Designing a nanobody against emfourin

The target is emfourin from Janibacter, a protein inhibitor of the protease protealysin. The binder is a nanobody of 119 residues, numbered sequentially along the chain rather than by an antibody scheme.

Target sequence: MGVTPAGEGGAPDPAREQPEPVDGAADAALRLTRTGGVAGLTRTRELTLGELPEPDARAFRSLIEGPQLPRLADEAPPRPDAFCYGLSCERPELDVQVPEAALPQATRRLFERTLRREG

Starting nanobody: QVQLVESGGGLVQAGGTLKLSCAASGSISRIFTMAWYRQAPGKQRELVASITLFGSTSYADSVKGRFTISKDNAENTLYLRMNSLKPEDTAVYYCKAFQFKRYGAATYWGQGTQVTVSS

A model of the two together, with the target as the first chain:
Amino acid sequence: MGVTPAGEGGAPDPAREQPEPVDGAADAALRLTRTGGVAGLTRTRELTLGELPEPDARAFRSLIEGPQLPRLADEAPPRPDAFCYGLSCERPELDVQVPEAALPQATRRLFERTLRREG
Amino acid sequence: QVQLVESGGGLVQAGGTLKLSCAASGSISRIFTMAWYRQAPGKQRELVASITLFGSTSYADSVKGRFTISKDNAENTLYLRMNSLKPEDTAVYYCKAFQFKRYGAATYWGQGTQVTVSS
């Protein structure tokens, strides 16, 4: 149960034993990255959940709060020339890399339309 | 690394005003969000207000209309103007910075500054 973000820069010891209150703070930061592929290009989008259409924001929140992305990242070997997606999130804290082949189709579509969106 | 130093806390009577400051230094490029949190005795740390590098702000319901978050980008200083203070606002207030890094992300906390609101 995630409650308080870790404090590392000289802050008091942050306790993480309680749920994180999210009222009025829906605008958590998110970074989505696609790397690899034949051309080796990187595409990155940094945004807040509040910038997304409601269904997409809900889908991202489900992915970020659930266990699926970390499990897929641990289980799938990287493949040369294939895309790899990175997702980093501020609240709750998450930083995972998942190969394209490991992602469900709906998640891959969500990631791709988010990367195409103009901020 | 990023260092955050809060100042401006103190004792004030109910209905009063305080302005908190948080000076950021170190490797401060690409700080994506900054925020104020607070922690009252016996309670979990809660988000009070946040601001992105693009100026988008968000507030906890308990402080909307009374508190204003702002940032001076030239001085890399985060502010929290607190008006109409109530005894319930008594807490240690912490500055937080969130940074996307080339690999992953980082969260930094200040040491905290005490705000005490007497009735």
């Amino acid at each position: 149960m995630g409650v308080t973000p870790a404090g590392e820069g000289g802050a008091p010891d942050p306790a993480r034993e309680q749920p994180e209150p999210v009222d009025g703070a829906a605008d958590a930061a998110l970074r989505l990255t696609r790397t690899g592929g034949v051309a080796g290009l990187t595409r990155t989008r940094e945004l807040t959940l509040g910038e997304l259409p409601e269904p997409d924001a809900r889908a991202f929140r489900s992915l970020i709060e659930g266990p699926q992305l970390p499990r897929l990242a641990d289980e799938a070997p990287p493949r040369p020339d294939a895309f790899c997606y990175g997702l980093s999130c501020e609240r709750p804290e998450l930083d995972v890399q998942v190969p394209e082949a490991a992602l469900p189709q709906a998640t891959r579509r969500l990631f791709e339309r988010t990367l195409r969106r103009e901020g | 690394q990023v260092q955050l130093v809060e100042s401006g806390g103190g004792l004030v009577q109910a209905g009063g005003t305080l302005k908190l400051s948080c000076a950021a230094s170190g490797s401060i490029s690409r700080i994506f969000t900054m925020a104020w949190y607070r922690q009252a005795p016996g309670k979990q740390r809660e988000l009070v207000a946040s601001i992105t590098l693009f100026g988008s702000t968000s507030y906890a319901d308990s402080v909307k209309g009374r508190f204003t978050i702002s940032k001076d980008n030239a001085e890399n200083t985060l502010y929290l103007r607190m008006n109409s203070l109530k005894p319930e606002d008594t807490a240690v207030y912490y500055c937080k910075a969130f940074q996307f890094k080339r690999y992953g992300a980082a969260t930094y906390w200040g040491q905290g500054t005490q705000v005490t609101v007497s009735s």

The site on the target includes strand residues Ala29 to Arg31, Glu46 to Thr48 and Ser88, together with neighbouring loops and helical segments. All structures and effects of sequence changes described here are computed, not measured. Each variant is built on and compared with the baseline, the best design up to that point.

When it comes to S58N+F100Y, predicted binding gets worse. In the baseline, the binder's Ser58 in CDR2 only grazes the target, whereas Phe100 in CDR3 rests against target Ala29, Leu30, Arg31, Glu46 and Ser88. The variant has no reliable pose. An added hydroxyl may fit poorly in so enclosed a spot, although the asparagine could also contribute.

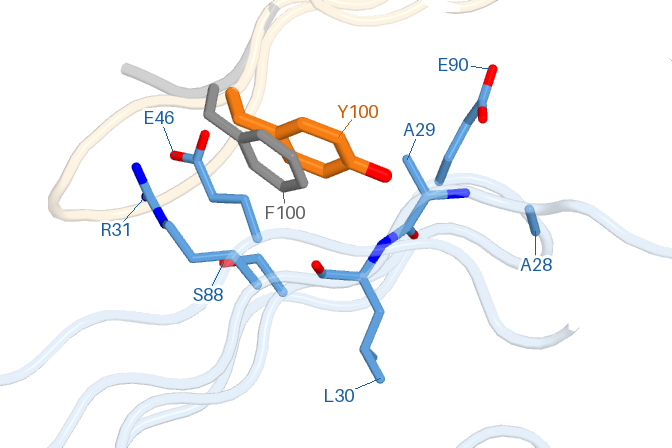
F100Y near target Ala29, Arg31 and Glu46, with the old side chain gray, the new one orange and target residues blue. Dashes in these pictures mark polar contacts in a single prediction; the text follows the consensus of the predictions, so the two can differ.

With F98S+F100A, modelled binding deteriorates relative to the baseline. The binder's Phe98 lies against target Ala29 and Glu90, so two CDR3 rings share the surface around Ala29. Small side chains cannot cover the same area, which may be why no dependable complex emerges.

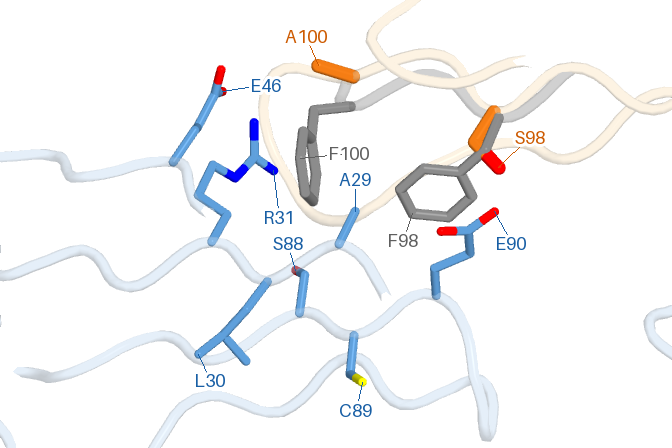
F98S and F100A near target Ala29, Arg31 and Glu90.

G104N+Y108L is predicted to be a worse binder. The nanobody's Gly104 only brushes target Arg31 and Asp95, and its Tyr108 has no lasting contact. These sparse contacts do not explain why the pose becomes uncertain, though glycine may allow a backbone shape that CDR3 needs.

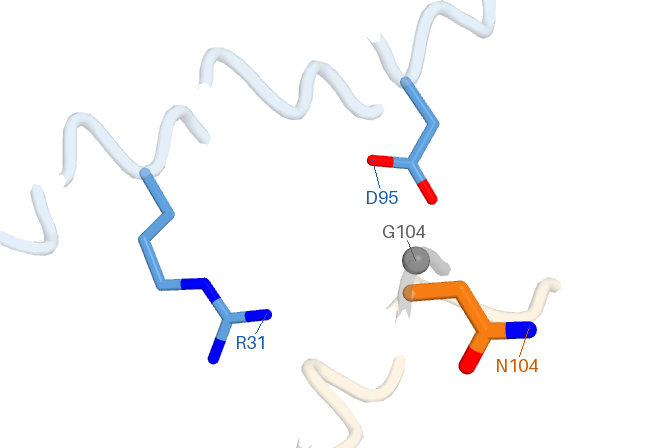
G104N beside target Arg31 and Asp95.

In the modelled complex, K96H+F98A reduces affinity. The binder's Lys96 forms a salt bridge with target Glu90, despite the like charge of target Arg91 nearby. Histidine is shorter and mostly neutral, and alanine lacks the ring of Phe98. Both plausibly weaken the hold around Glu90, and the variant cannot be placed with confidence.

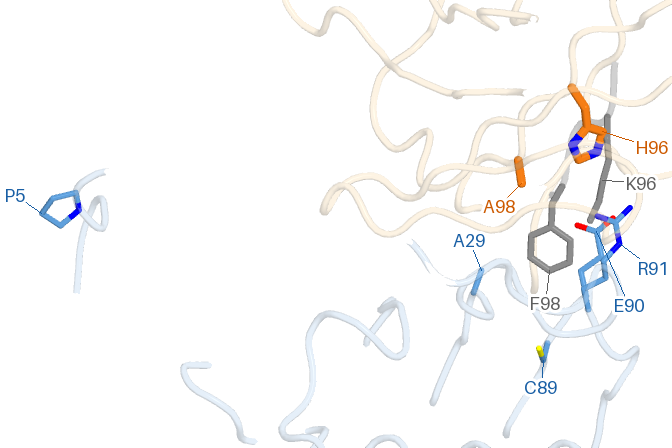
K96H and F98A near target Ala29, Glu90 and Arg91.

For F32L+Y59G, predicted binding weakens. The binder's Phe32 in CDR1 covers target Ala29, Glu46 and Leu47, while its Tyr59 makes no consistent contact. No clear pose remains. Leucine may cover the strands less well than a flat ring, or glycine may loosen the end of CDR2.

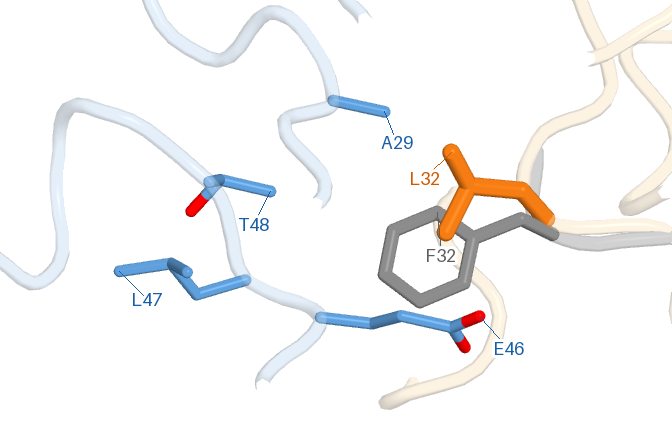
F32L near target Ala29, Glu46 and Leu47.

T107D+Y108G lowers computed binding against the baseline. The binder's Thr107 lightly touches target Glu8 and Glu93, and its Tyr108 is not steadily engaged. Aspartate could repel those glutamates, and glycine could make the base of CDR3 more flexible, but there is no settled pose in which to check either idea.

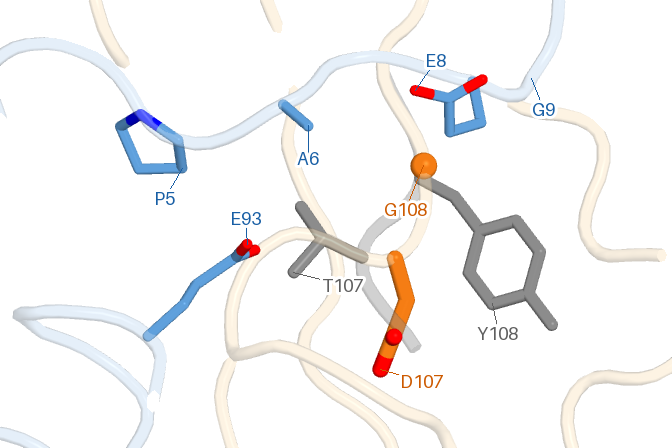
T107D and Y108G near target Glu8 and Glu93.

F98I+F100L is expected to bind less well. Both binder positions stay hydrophobic, yet the earlier fit around target Ala29 gives way to an uncertain placement. This suggests that at least one of them needs the size or flatness of a ring.

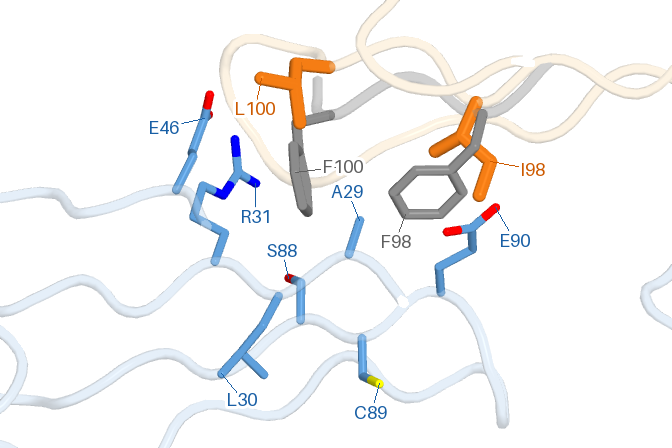
F98I and F100L near target Ala29, Arg31 and Glu90.

S56R+K101L enhances predicted affinity. The binder's Ser56 in CDR2 had no persistent contact, but Arg56 forms a salt bridge with target Asp27, lies against target Gly50 and hydrogen bonds to its backbone. Leu101 keeps the backbone hydrogen bond that Lys101 made to target Arg31. The pose shifts, bringing binder Asp61 near the like-charged target Asp23. The long, positive arginine is the likelier source of the gain, though it is not tested alone. Both changes enter the baseline.

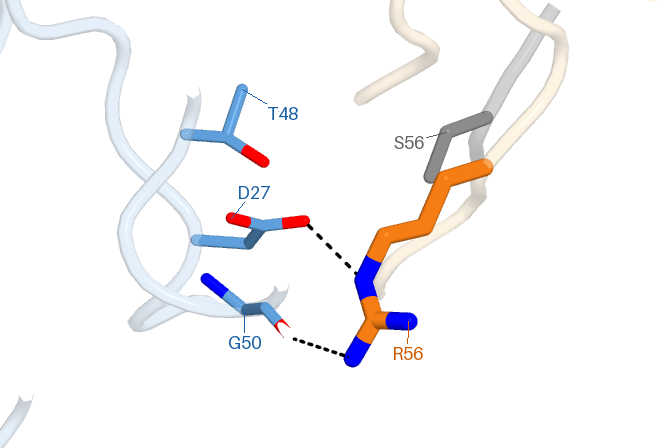
S56R with target Asp27, Thr48 and Gly50.

As for T33M+T52D, predicted binding gets much worse, and no trustworthy pose is found. The binder's Thr33 hydrogen bonds to target Glu90, which a methionine side chain cannot do in the same way. Its Thr52 skims target Asp27 and Thr48, so an aspartate there may be repelled by Asp27.

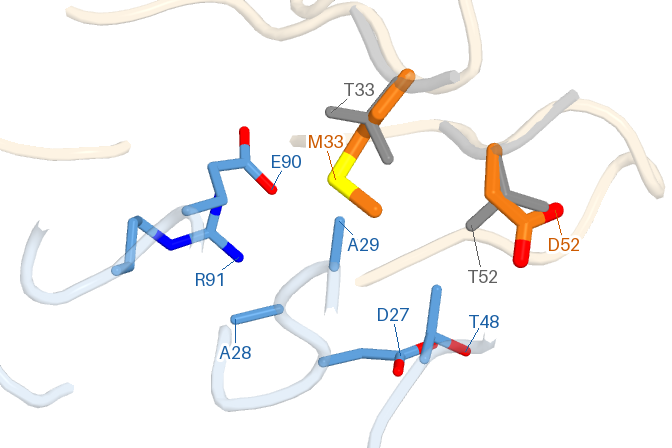
T33M and T52D near target Asp27, Thr48 and Glu90.

With L53N+S58A, modelled binding improves. Binder position 53 makes no regular contact before or after. Ser58 had been hydrogen bonding to the backbone of target Gly24, and Ala58 instead nestles against target Gly24 and Asp27. As the pose moves, binder Phe54 and Arg56 reach target Glu51, and Arg56 adds a hydrogen bond to target Thr48, while the bond from binder Thr33 to target Glu90 is lost. A small nonpolar residue may let CDR2 sit more snugly. Both changes are carried forward.

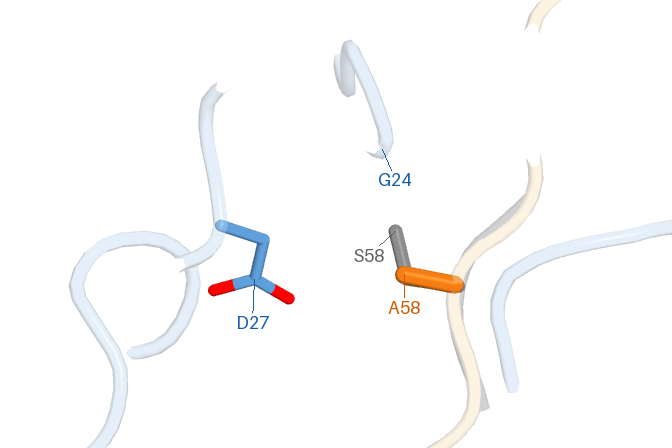
S58A beside target Gly24 and Asp27.

A58S+A106E is predicted to be a much worse binder. The restored Ser58 hardly reaches target Asp27, and binder position 106 stays out of steady contact. The nanobody shifts and loses a backbone-to-backbone hydrogen bond that the baseline has between its Tyr59 and target Gly24. This supports alanine at 58, although the added negative charge may also matter.

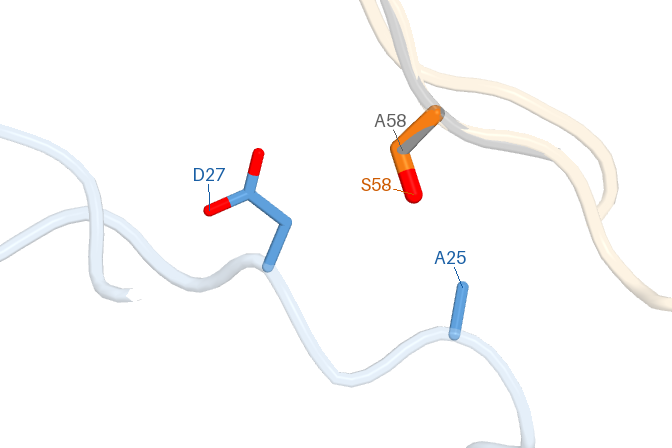
A58S beside target Ala25 and Asp27.

R56S+F100Y sharply reduces predicted affinity and leaves the placement unresolved. Serine cannot span the binder's Arg56 network with target Asp27, Thr48, Gly50 and Glu51. Tyrosine again alters the ring beside target Ala29, so the loss cannot be assigned to one change.

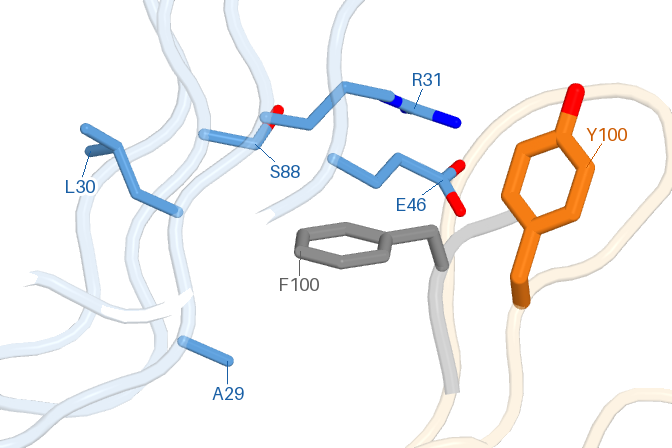
F100Y near target Ala29, Arg31 and Glu46.

Turning to F54R+R102E, predicted binding gets better. The binder's Phe54 merely leaned on target Glu51, whereas Arg54 forms a salt bridge with it in an adjusted pose. Binder position 102 only grazes target Arg31 before and after, though glutamate may ease repulsion there. A second CDR2 arginine appears to suit this acidic patch, and the pair joins the baseline.

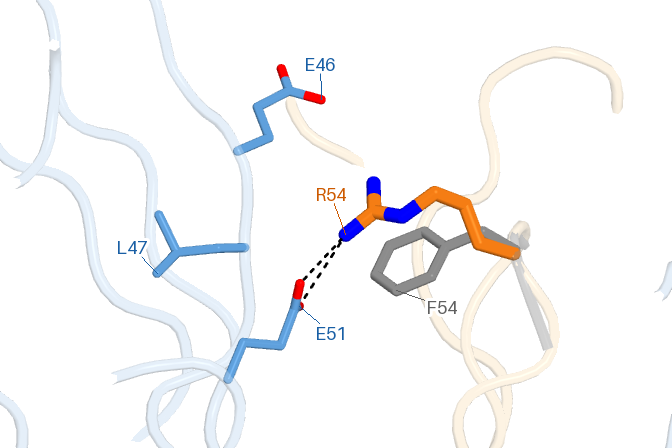
F54R with target Glu46, Leu47 and Glu51.

Under L101Q+G104N, computed binding deteriorates greatly. Gln101 retains the backbone hydrogen bond to target Arg31, but the one that binder Gly104 now makes to Arg31 disappears with asparagine. In the altered pose, binder Phe32 meets target Thr48 and binder Tyr37 meets target Pro21. However, binder Leu47 and Tyr59 lose their hold on target Gly24, and Arg56 loses its bond to Thr48. A disturbance in CDR3 seems to spread across the interface.

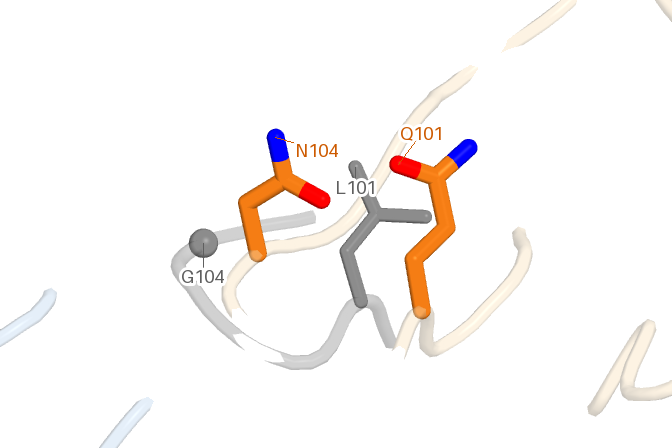
L101Q and G104N, with no target residue near enough to be drawn.

F32V+E102Y is expected to bind far less well. The binder's Val32 keeps only target Ala29, giving up Glu46 and Leu47, while Tyr102 remains marginal to target Arg31. The shifted binder gains contacts, including a salt bridge from its Arg30 to target Glu46 and the bond from its Thr33 to target Glu90. Yet Arg56 loses its bond to target Gly50 and its contact with Glu51, and binder Leu47 leaves target Gly24. Valine is probably too small to replace the ring.

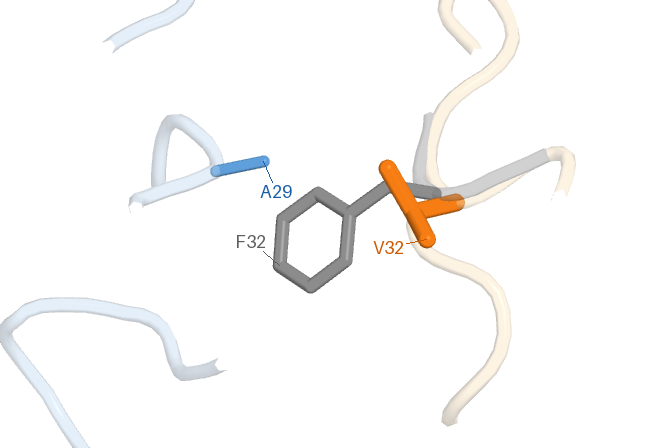
F32V beside target Ala29.

In the predicted complex, A58V+L101R reduces affinity. The binder's Val58 still touches target Asp27, and its Arg101 still bonds through the backbone to target Arg31. The pose nevertheless moves, breaking the bond between binder Tyr59 and target Gly24. Branched valine may crowd this spot, or the arginine may be repelled by Arg31.

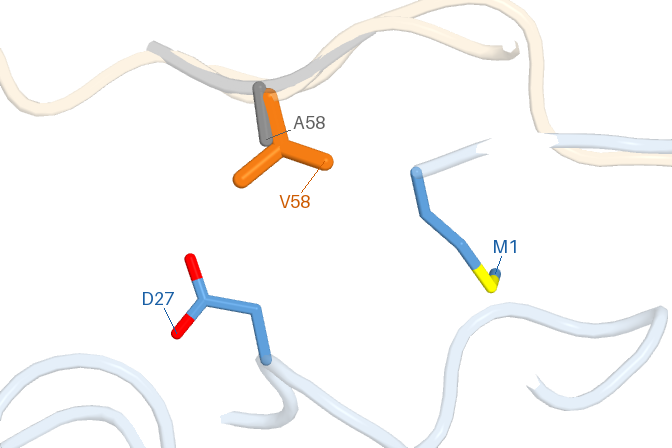
A58V near target Met1 and Asp27.

When it comes to R54K+R56L, predicted binding falls steeply. The binder's Lys54 keeps its charge but not the salt bridge, only brushing target Glu46 and Glu51. Leu56 touches Glu51 and makes none of the former polar contacts. The displaced binder also loses its Leu47 and Tyr59 contacts with target Gly24. Arginine's reach and multiple hydrogen bond donors seem to matter here.

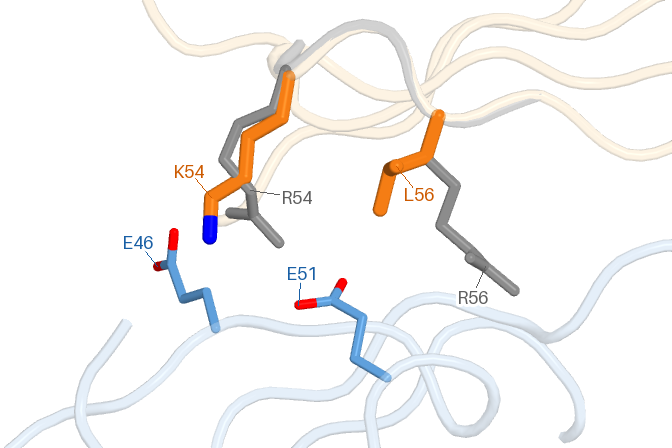
R54K and R56L near target Glu46 and Glu51.

With A58Y+F98K, modelled binding is far poorer, and no convincing pose survives. Tyrosine is probably too bulky for the space that binder Ala58 occupies against target Asp27. Lysine at 98 could in principle pair with target Glu90, but it removes the ring resting on target Ala29.

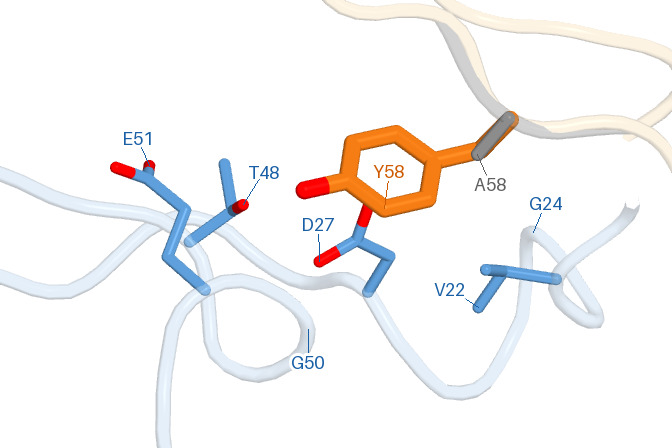
A58Y near target Gly24, Asp27 and Thr48.

E102S+G104A is predicted to be a much worse binder, again without a secure placement. The binder's Glu102 had little contact, while Gly104 bonded through its backbone to target Arg31. Even a methyl group may disturb this turn, as the asparagine variants also suggest, though losing the glutamate's charge could contribute.

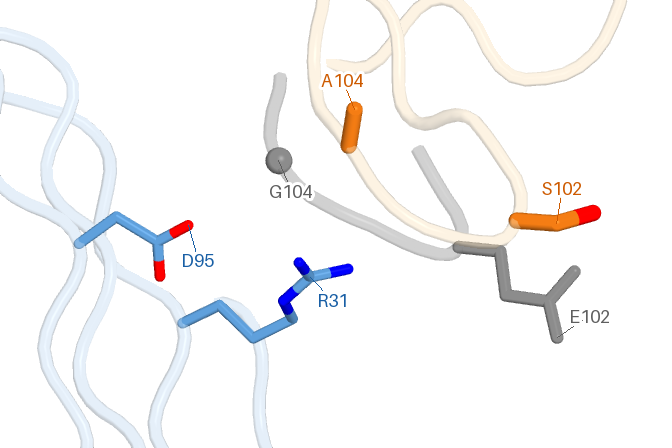
E102S and G104A near target Arg31 and Asp95.

The best design overall carries L53N+F54R+S56R+S58A+K101L+R102E. It is predicted to bind far better than the starting nanobody, with moderate confidence in the modelled interface.

Final nanobody: QVQLVESGGGLVQAGGTLKLSCAASGSISRIFTMAWYRQAPGKQRELVASITNRGRTAYADSVKGRFTISKDNAENTLYLRMNSLKPEDTAVYYCKAFQFLEYGAATYWGQGTQVTVSS

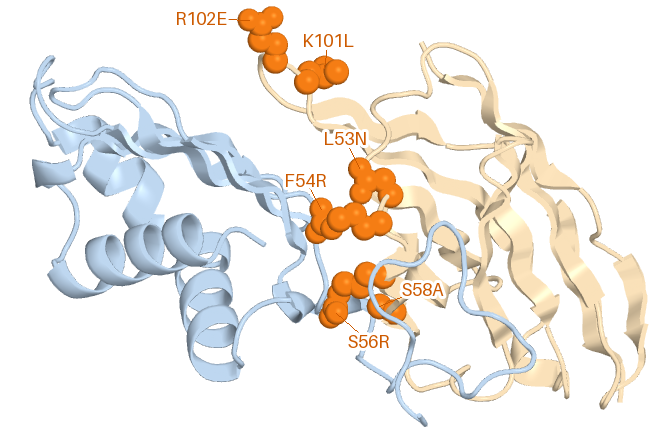
The final complex, with the target pale blue, the binder pale orange and side chains that differ from the start as orange spheres.

The predictions favor a binder that pairs aromatic packing with well-placed positive charge, although every variant alters two positions and individual roles remain inferences. Phenylalanines at binder positions 32, 98 and 100 cover the strands around target Ala29. Arginines at 54 and 56 engage target Glu51 and Asp27, and Lys96 pairs with target Glu90. Alanine at 58 appears to leave room for the backbone of binder Tyr59 to bond with target Gly24. The backbones of binder Leu101 and Gly104 hold target Arg31, a bond that survives several side chains at 101 but is seen only with glycine at 104.

The predictions disfavor replacing the three phenylalanines, even with tyrosine at 100, giving up the CDR2 arginines, enlarging positions 58 or 104, and placing an acidic side chain close to the target's own carboxylates.